# Reading an antibody interface on a PrtN family protein

The target is a pyocin activator PrtN family protein from Roseobacteraceae, possibly a single domain of it.

Target sequence: MQTIFMLMGRYDARVMVPLEAVRQDFFPELSLNLLKTKTDSGEIPLVVTRLGSSQKSGRMVHVKDLADFLDEQVKKARTEARRKAA

Starting antibody Fv: VH: QVQLQQSAAELARPGASVKMSCKASGYTFTKYDIHWIKQRPGQGLEWIGYIVSASGDAEYNQKFRDKTTLTADKSSSTAYMQLSSLTSEDSAVYYCARNSWFDGGRFYWGQGTLVTVSA VL: QAVVTQESALTTSPGETVTLTCRSSTGAITTFNWANWVQEKPDHLFTGLIGGTSNRFPGVPARFSGSLIGDKAALTITGAQTEDEAIYFCALYLFDEWVFGGGTKLTVL

In silico complex, binder last:
Amino acid sequence: MQTIFMLMGRYDARVMVPLEAVRQDFFPELSLNLLKTKTDSGEIPLVVTRLGSSQKSGRMVHVKDLADFLDEQVKKARTEARRKAA
Amino acid sequence: QVQLQQSAAELARPGASVKMSCKASGYTFTKYDIHWIKQRPGQGLEWIGYIVSASGDAEYNQKFRDKTTLTADKSSSTAYMQLSSLTSEDSAVYYCARNSWFDGGRFYWGQGTLVTVSA
Amino acid sequence: QAVVTQESALTTSPGETVTLTCRSSTGAITTFNWANWVQEKPDHLFTGLIGGTSNRFPGVPARFSGSLIGDKAALTITGAQTEDEAIYFCALYLFDEWVFGGGTKLTVL
Repeated sequence: MQTIFMLMGRYDARVMVPLEAVRQDFFPELSLNLLKTKTDSGEIPLVVTRLGSSQKSGRMVHVKDLADFLDEQVKKARTEARRKAA
Repeated sequence: QVQLQQSAAELARPGASVKMSCKASGYTFTKYDIHWIKQRPGQGLEWIGYIVSASGDAEYNQKFRDKTTLTADKSSSTAYMQLSSLTSEDSAVYYCARNSWFDGGRFYWGQGTLVTVSA
Repeated sequence: QAVVTQESALTTSPGETVTLTCRSSTGAITTFNWANWVQEKPDHLFTGLIGGTSNRFPGVPARFSGSLIGDKAALTITGAQTEDEAIYFCALYLFDEWVFGGGTKLTVL
């Protein structure tokens, strides 16, 4: 089962979700402003978008980019686990 | 079921401070933020801000930054709001609410705490 | 600062269809503003009705529906009942914050 399909199930088939929704699910220990800072700096390599030239909707995340981010975190964890076992 | 039980009504003098509480039950407190909302008689709702229950970090509406302090106690599953330097404009009902994007952005409301500021 | 505007009061009768609207000072409301509708009944009882523009929360009667009409979010009550007399608030997600409207007092006579 691809990660993106599971995320679309969670987010009611929406392909763009607020950064706040992602924060609640995956970064519940961070405030929204702290998550903004960490994603802007690249410390958290999650791709964040603003729709159009307006900031009316705030910061949004495409669920494909979220899926890629989550898959990359798993890949990094698997690599580290293999290194420790070697 | 989600329940937010708020502390009793407060009567205070101008210039004083009050601290109210919001005790959560029916869910994992550290998983969800607690929002605070002000309702003055005959006026709409004003969003004050929220506290991140897991970390104690708070985010504030700029109007309320110098008026309010939000805190949380994970061991008692309780969020607190302190109002300082009270004026008659602070007389209102104050609600805590849990917001959940998983439920479409749904707010789960406490019953409110009435604050009355009188000379 | 964004302002969310609602009708201050509306009157309807049992069995009639009434529509409450919600407008943003920042422009047209879209599904990305996640419009929410909340009912307040006496003694400060708040009940969520609609989230994400049109999604009815569990336990909410089917006569309540949410939509976008033009640039506005709308709550429609099809076949209003006397127990629907209440204050209705909309909330919009704007600029990474929730912004509440002033509320509409609905009278059912």

The site includes helical residues such as R10, E20, R23, Q24, L32 and K36, strand residues M16, P18 and M60, and loops around R14, P28 to S31, and K56 to R59. Target residues carry no prefix, while H: and L: mark the binder's heavy and light chains, each numbered sequentially.

All structures and binding effects here are model predictions, not experimental findings. Each design is built on, and compared with, the best one so far, called the baseline.

## The light chain and the target's strands

With L:Y93->T, predicted association is strongly disfavored relative to the baseline. The tyrosine, in CDR-L3, rests against P18, and the variant has no reliable pose. Threonine is probably too short to replace a ring lying against proline.

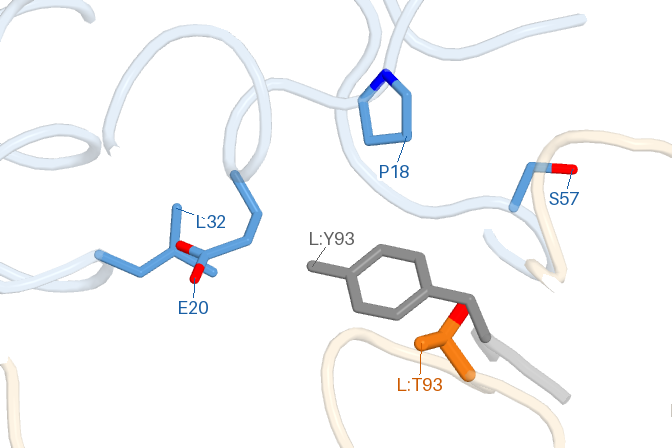
L:Y93->T laid onto the earlier pose near P18 and E20, with the old side chain gray, the new one orange and target residues blue. In every panel, a dashed line is a polar contact in that particular model; some don't hold up in repeat predictions, and the text doesn't count them.

The L:F32->V variant is predicted to engage the target less strongly than the baseline. This CDR-L1 phenylalanine covers a hydrophobic patch formed by M16, L51 and M60. The valine design cannot be placed with confidence, but the result suggests that the patch needs reach as well as a nonpolar side chain.

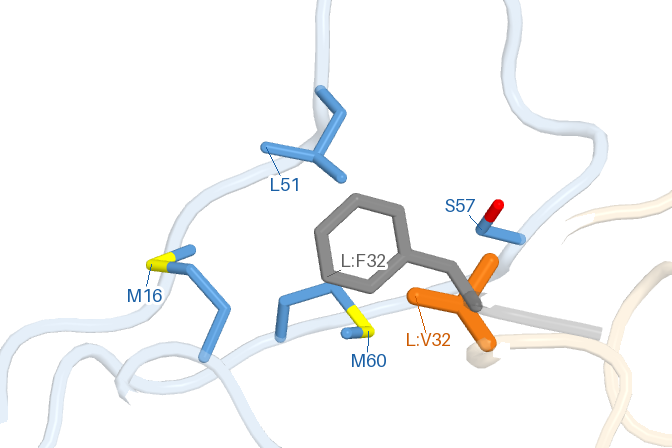
L:F32->V laid onto the earlier pose beside M16, L51 and M60.

## CDR-H2, CDR-L3 and the target's loops

H:Y50->S + H:S55->L + L:D96->E is expected to associate far less readily than the baseline. In CDR-H2, H:Y50 and H:S55 hydrogen-bond to the backbones of L32 and E29. In CDR-L3, L:D96 forms a salt bridge with K36 and bonds to the R59 backbone. Such bonds depend on precise geometry, and all these side chains change length. With no dependable pose and simultaneous mutations, the cause stays open.

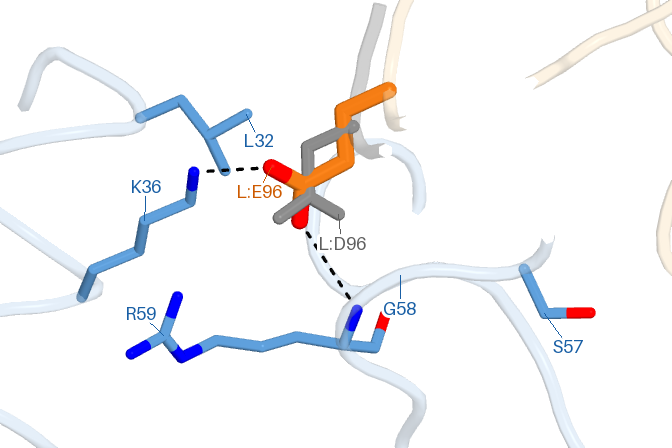
L:D96->E with L32, K36, G58 and R59.

L:F95->D comes out better than the baseline in predicted binding and is carried forward. The CDR-L3 phenylalanine lay against Q55 and K56, whereas aspartate touches S57 and hydrogen-bonds to the G58 backbone. A small acid plausibly suits this polar, positively charged loop. The pose also shifts, taking H:W101 off P18 and into contact with R10, Y11 and the A21 backbone, so the benefit may not be purely local.

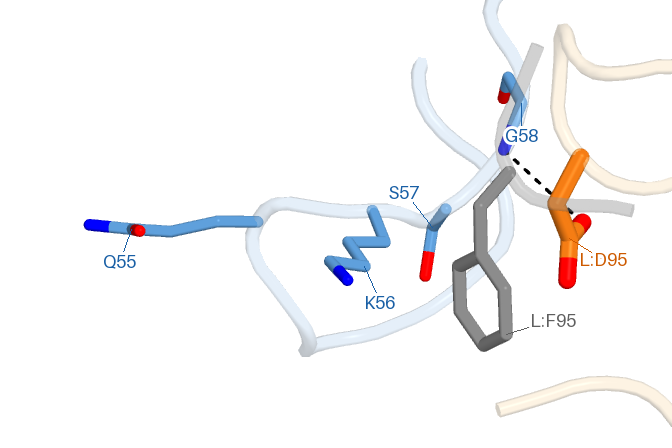
L:F95->D beside the target loop from Q55 to G58.

## The heavy chain around Q24 and S31

Judged against this baseline, the modelled hold of H:F102->Q is looser. The CDR-H3 phenylalanine sits against Q24 in the baseline pose, while glutamine lies against R10. H:Y50 also loses a hydrogen bond to R23. Giving up aromatic packing on Q24 may be costly in this version of the loop.

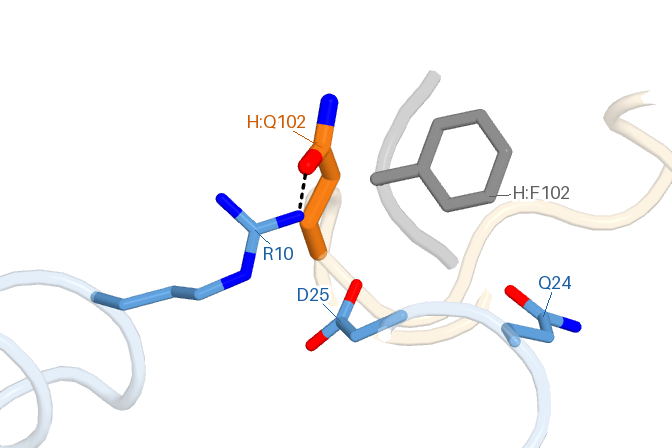
H:F102->Q among R10, Q24 and D25.

For H:N99->Q, predicted association is about on par with the baseline, which stays unchanged. The CDR-H3 asparagine has no steady contact here, and the longer glutamine hydrogen-bonds to Q24 through both side chain and backbone. H:W101 meanwhile loses its contacts with R10, Y11 and the A21 backbone, perhaps cancelling the gain.

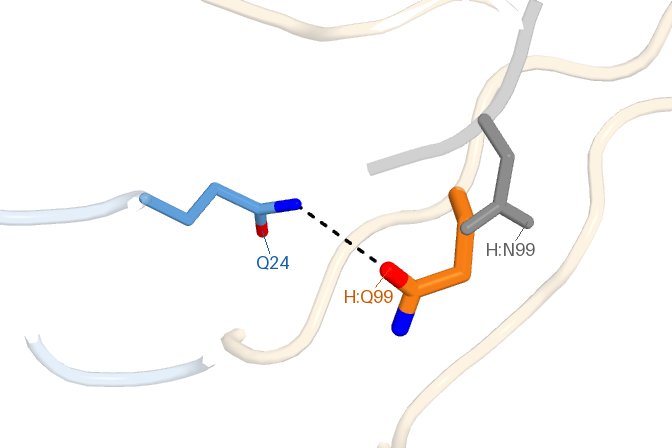
H:N99->Q next to Q24.

The H:D57->G variant is computed to engage less strongly than the baseline. This CDR-H2 aspartate hydrogen-bonds to the side chain and backbone of S31, and glycine makes no lasting contact. H:E59 picks up a bond to S31, apparently without making up for the lost carboxylate or a more flexible loop.

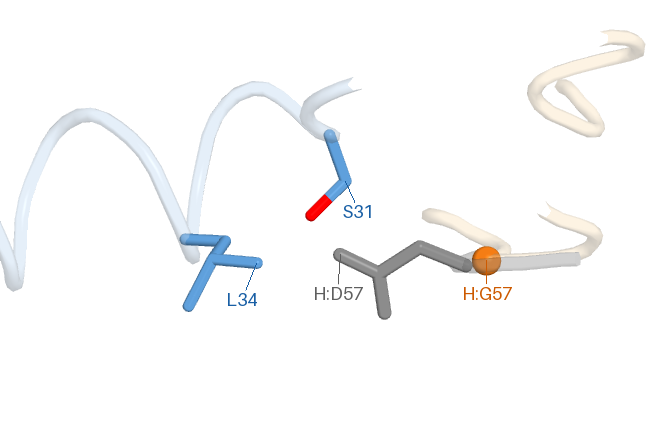
H:D57->G near S31 and L34.

H:N99->Q + H:F102->Q + H:D103->S is predicted to associate more readily than the baseline and replaces it. H:Q99 bonds to Q24, H:Q102 trades Q24 for R10, and H:Y32 settles against Q24. Neither aspartate nor serine at H:103 makes steady contact.

Separately, the glutamines were neutral and unfavorable, so these CDR-H3 mutations do not simply add up. Removing a charge near a helix bearing E20 and D25 could help, or the glutamines could work together. The serine is never tested alone, so the credit belongs to the set.

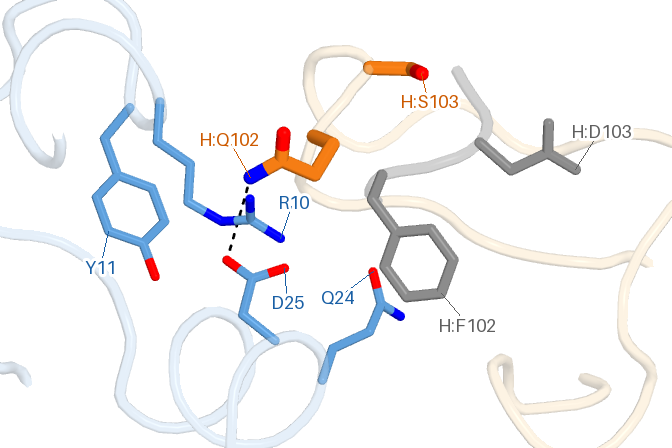
H:F102->Q and H:D103->S with R10, Y11, Q24 and D25.

## The surface from E20 to K36

H:K31->G + H:V52->T + L:D95->F comes out far worse than the baseline in predicted binding. Position H:31, in CDR-H1, only grazes the target with either residue. H:V52 lies along E29, L30 and S31, but the more polar threonine contacts R23 instead, and the bonds from H:Y50 and H:S55 to the target backbone disappear. The restored L:F95 returns to Q55 and K56. Both the disturbed CDR-H2 and the reversal of an earlier gain could contribute.

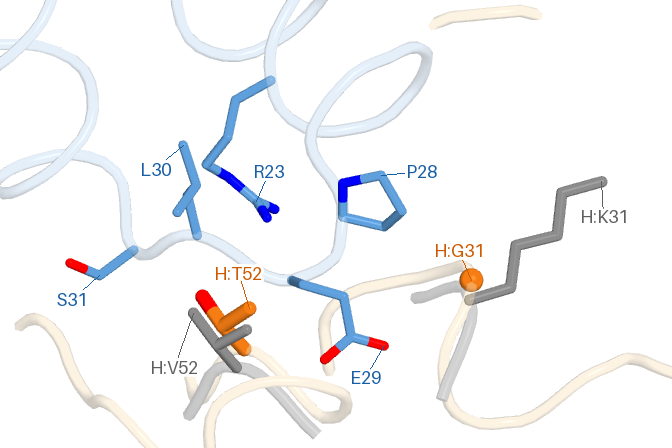
H:V52->T and H:K31->G near R23 and the loop from P28 to S31.

With L:D96->M, the modelled hold is much looser than the baseline's. Methionine still touches L32 and G58 and lies against K36, but it cannot form the salt bridge to K36, and the bond to the R59 backbone goes too. H:Y50 also loses its bond to L32. Filling the space seems a poor substitute for a well-placed carboxylate.

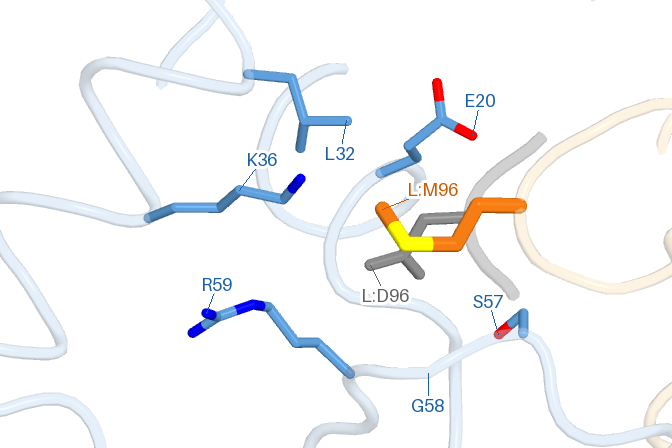
L:D96->M among L32, K36, G58 and R59.

For H:D33->Y, predicted association is favored over the baseline, and the mutation is kept. The CDR-H1 aspartate formed a salt bridge with R23 but sat close to the like charge of E20. Tyrosine packs against and hydrogen-bonds to both, and also bonds to the L32 backbone, while H:Y50 gives up its E20 contacts. A neutral ring with a hydroxyl probably suits adjacent opposite charges better than an acid that attracts one and repels the other.

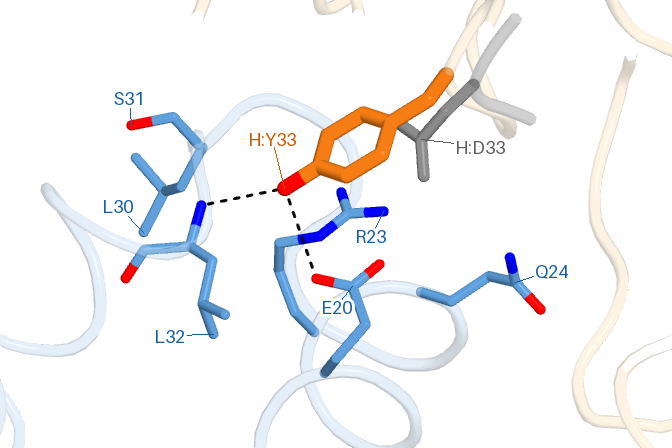
H:D33->Y with E20, R23 and L32.

## The aromatic side chains around P18

The H:W101->H variant is predicted to engage far less strongly than the baseline. This CDR-H3 tryptophan spans P18, E20, A21 and Q24, and its backbone bonds to Q24. With histidine the pose shifts, the new ring lands on P28, and H:Y33 lets go of E20. The smaller, more polar ring seems unable to hold the binder in place on the helix.

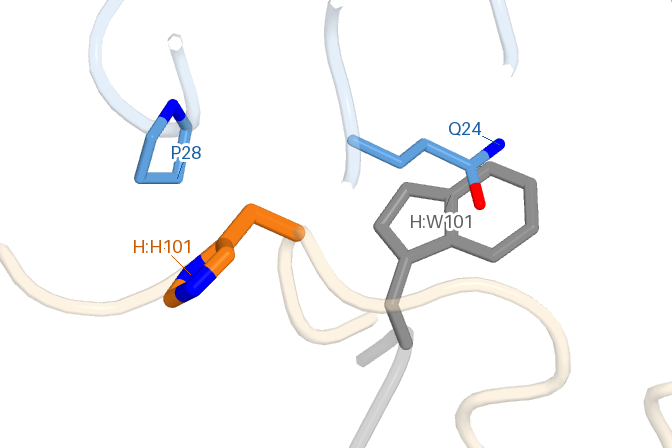
H:W101->H near Q24 and P28, with the old binder laid onto the new pose.

L:Y93->W is expected to associate about as readily as the baseline and is not adopted. Tryptophan keeps the P18 contact and extends to E20, while L:D95 gains a salt bridge with R50, to no clear advantage. Taken with the threonine result, this suggests that the position needs an aromatic ring but gains little from a larger one.

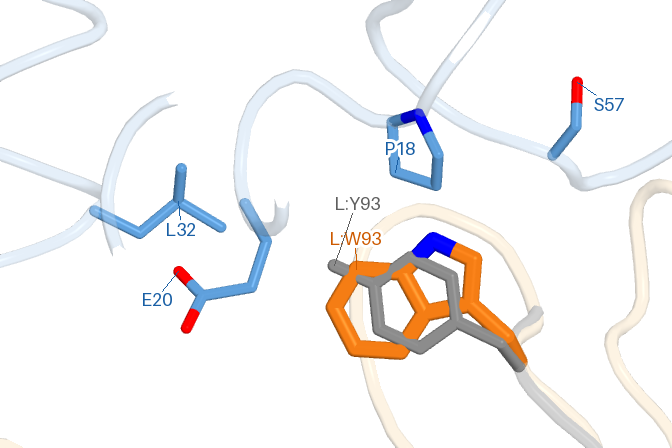
L:Y93->W beside P18 and E20.

H:Y32->H + H:Q99->N + L:W34->F comes out far worse than the baseline in predicted binding. Both heavy-chain positions lose their contact with Q24. In CDR-L1, L:W34 lay against R14 and P18, whereas phenylalanine meets E20, A21 and Q24 in a shifted pose that pulls H:Y33 off E20. Each side chain shrinks, which may unseat the interface, though none can be singled out.

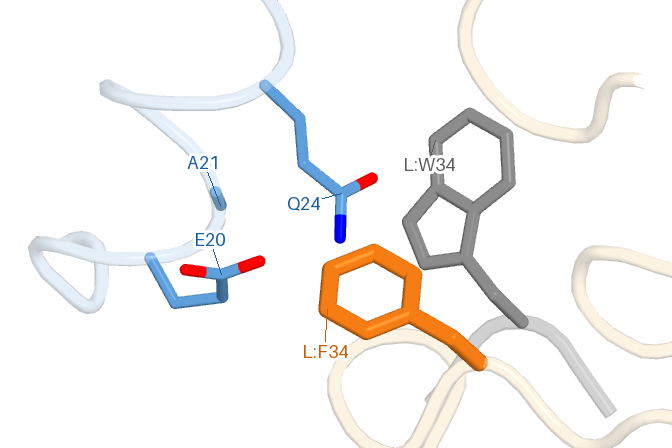
L:W34->F with E20, A21 and Q24, the old binder laid onto the new pose.

## CDR-H1 and CDR-H3 on the helix, and the interface rim

Against the baseline, H:K31->S + H:Y33->A + H:Q102->F has a much looser modelled hold. H:31 remains marginal, and H:102 touches R10 with either side chain. Alanine at H:33 only brushes R23, giving up the tyrosine's bonds to E20, R23 and L32. That is the likeliest cause, although the mutation is not isolated.

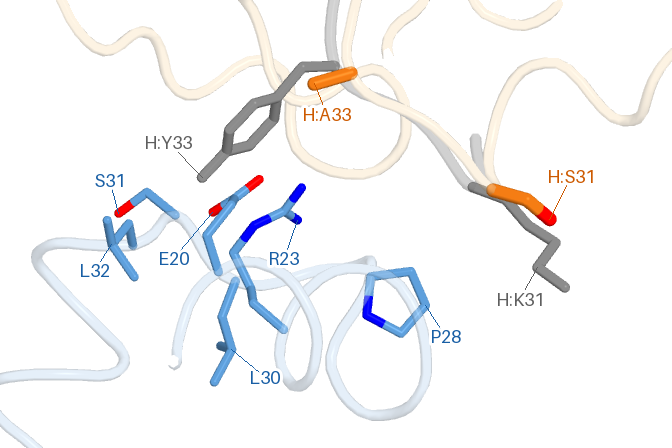
H:Y33->A and H:K31->S near E20, R23, P28 and L32.

With L:N55->S, predicted association is roughly level with the baseline, which is retained. The CDR-L2 asparagine only skims D12, and serine makes no steady contact, so there was probably little to lose at this edge.

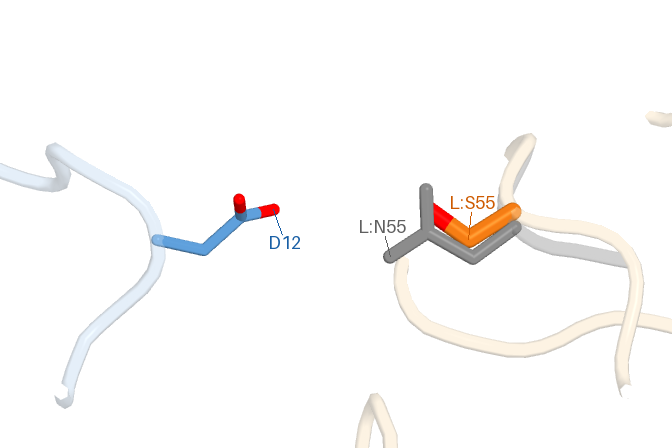
L:N55->S near D12.

The H:Q99->K + H:S100->Y + H:W101->F variant is computed to engage far less strongly than the baseline. It puts a charge at H:99, whose backbone bonded to Q24, adds bulk at H:100, which hardly reached Q24, and shrinks the ring covering P18 and the helix. No trustworthy pose emerges. The result fits a need for tryptophan at H:101, but its neighbors could also be responsible.

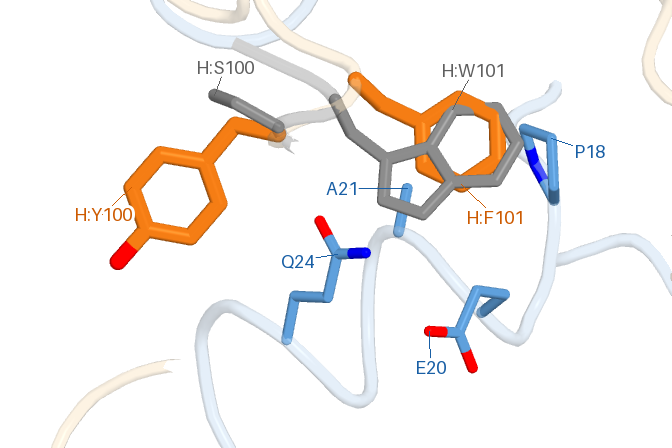
H:W101->F and H:S100->Y with P18, E20, A21 and Q24.

H:S55->Y is predicted to associate far less readily than the baseline. Serine only lightly touches E29, and tyrosine packs against it, while H:V52 loses L30 and L:D95 loses K56. These modest changes do not explain so large a drop, though bulk may strain CDR-H2.

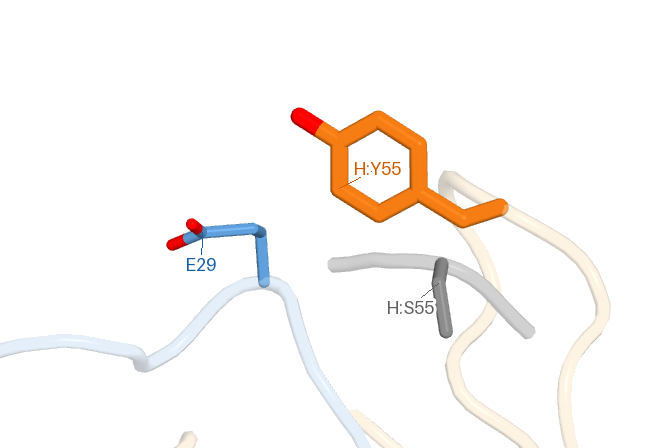
H:S55->Y beside E29.

## What the target wants from a binder

The best design carries H:D33->Y + H:N99->Q + H:F102->Q + H:D103->S + L:F95->D. It is predicted to bind far better than the starting antibody, with a confidently modelled interface.

Final sequence: VH: QVQLQQSAAELARPGASVKMSCKASGYTFTKYYIHWIKQRPGQGLEWIGYIVSASGDAEYNQKFRDKTTLTADKSSSTAYMQLSSLTSEDSAVYYCARQSWQSGGRFYWGQGTLVTVSA VL: QAVVTQESALTTSPGETVTLTCRSSTGAITTFNWANWVQEKPDHLFTGLIGGTSNRFPGVPARFSGSLIGDKAALTITGAQTEDEAIYFCALYLDDEWVFGGGTKLTVL

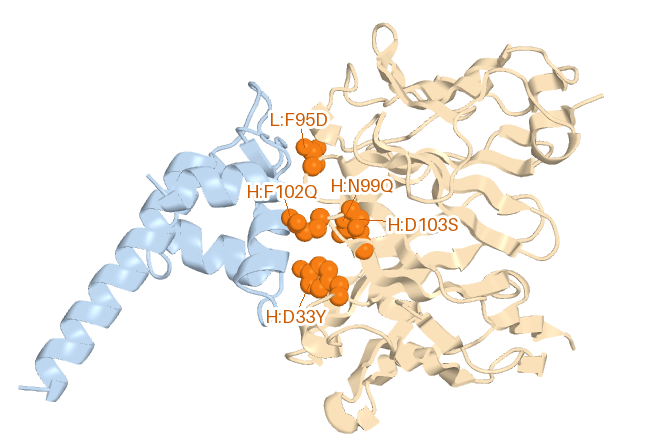
The final complex, with the target pale blue, the binder pale orange and side chains that differ from the start shown as orange spheres.

The predictions favor an aromatic core: tryptophan at H:101 across P18 and the helix from E20 to Q24, tyrosine or tryptophan at L:93 on P18, and phenylalanine at L:32 on M16, L51 and M60. At H:33, they prefer tyrosine to an acid for the E20 and R23 pair. L:W34, H:Y32, H:Y50 and H:V52 also contact the target, though they were only changed in combinations.

Around that core, they favor aspartate at L:96 for K36 and the R59 backbone, at L:95 beside the K56 loop, and at H:57 near S31. H:Q99, H:Q102 and H:S103 are supported as a set, while L:55 tolerates serine.

The changes to avoid, by these predictions, are shrinking the core rings, swapping the acid at L:96 for a nonpolar side chain, and putting a bulky residue at H:55.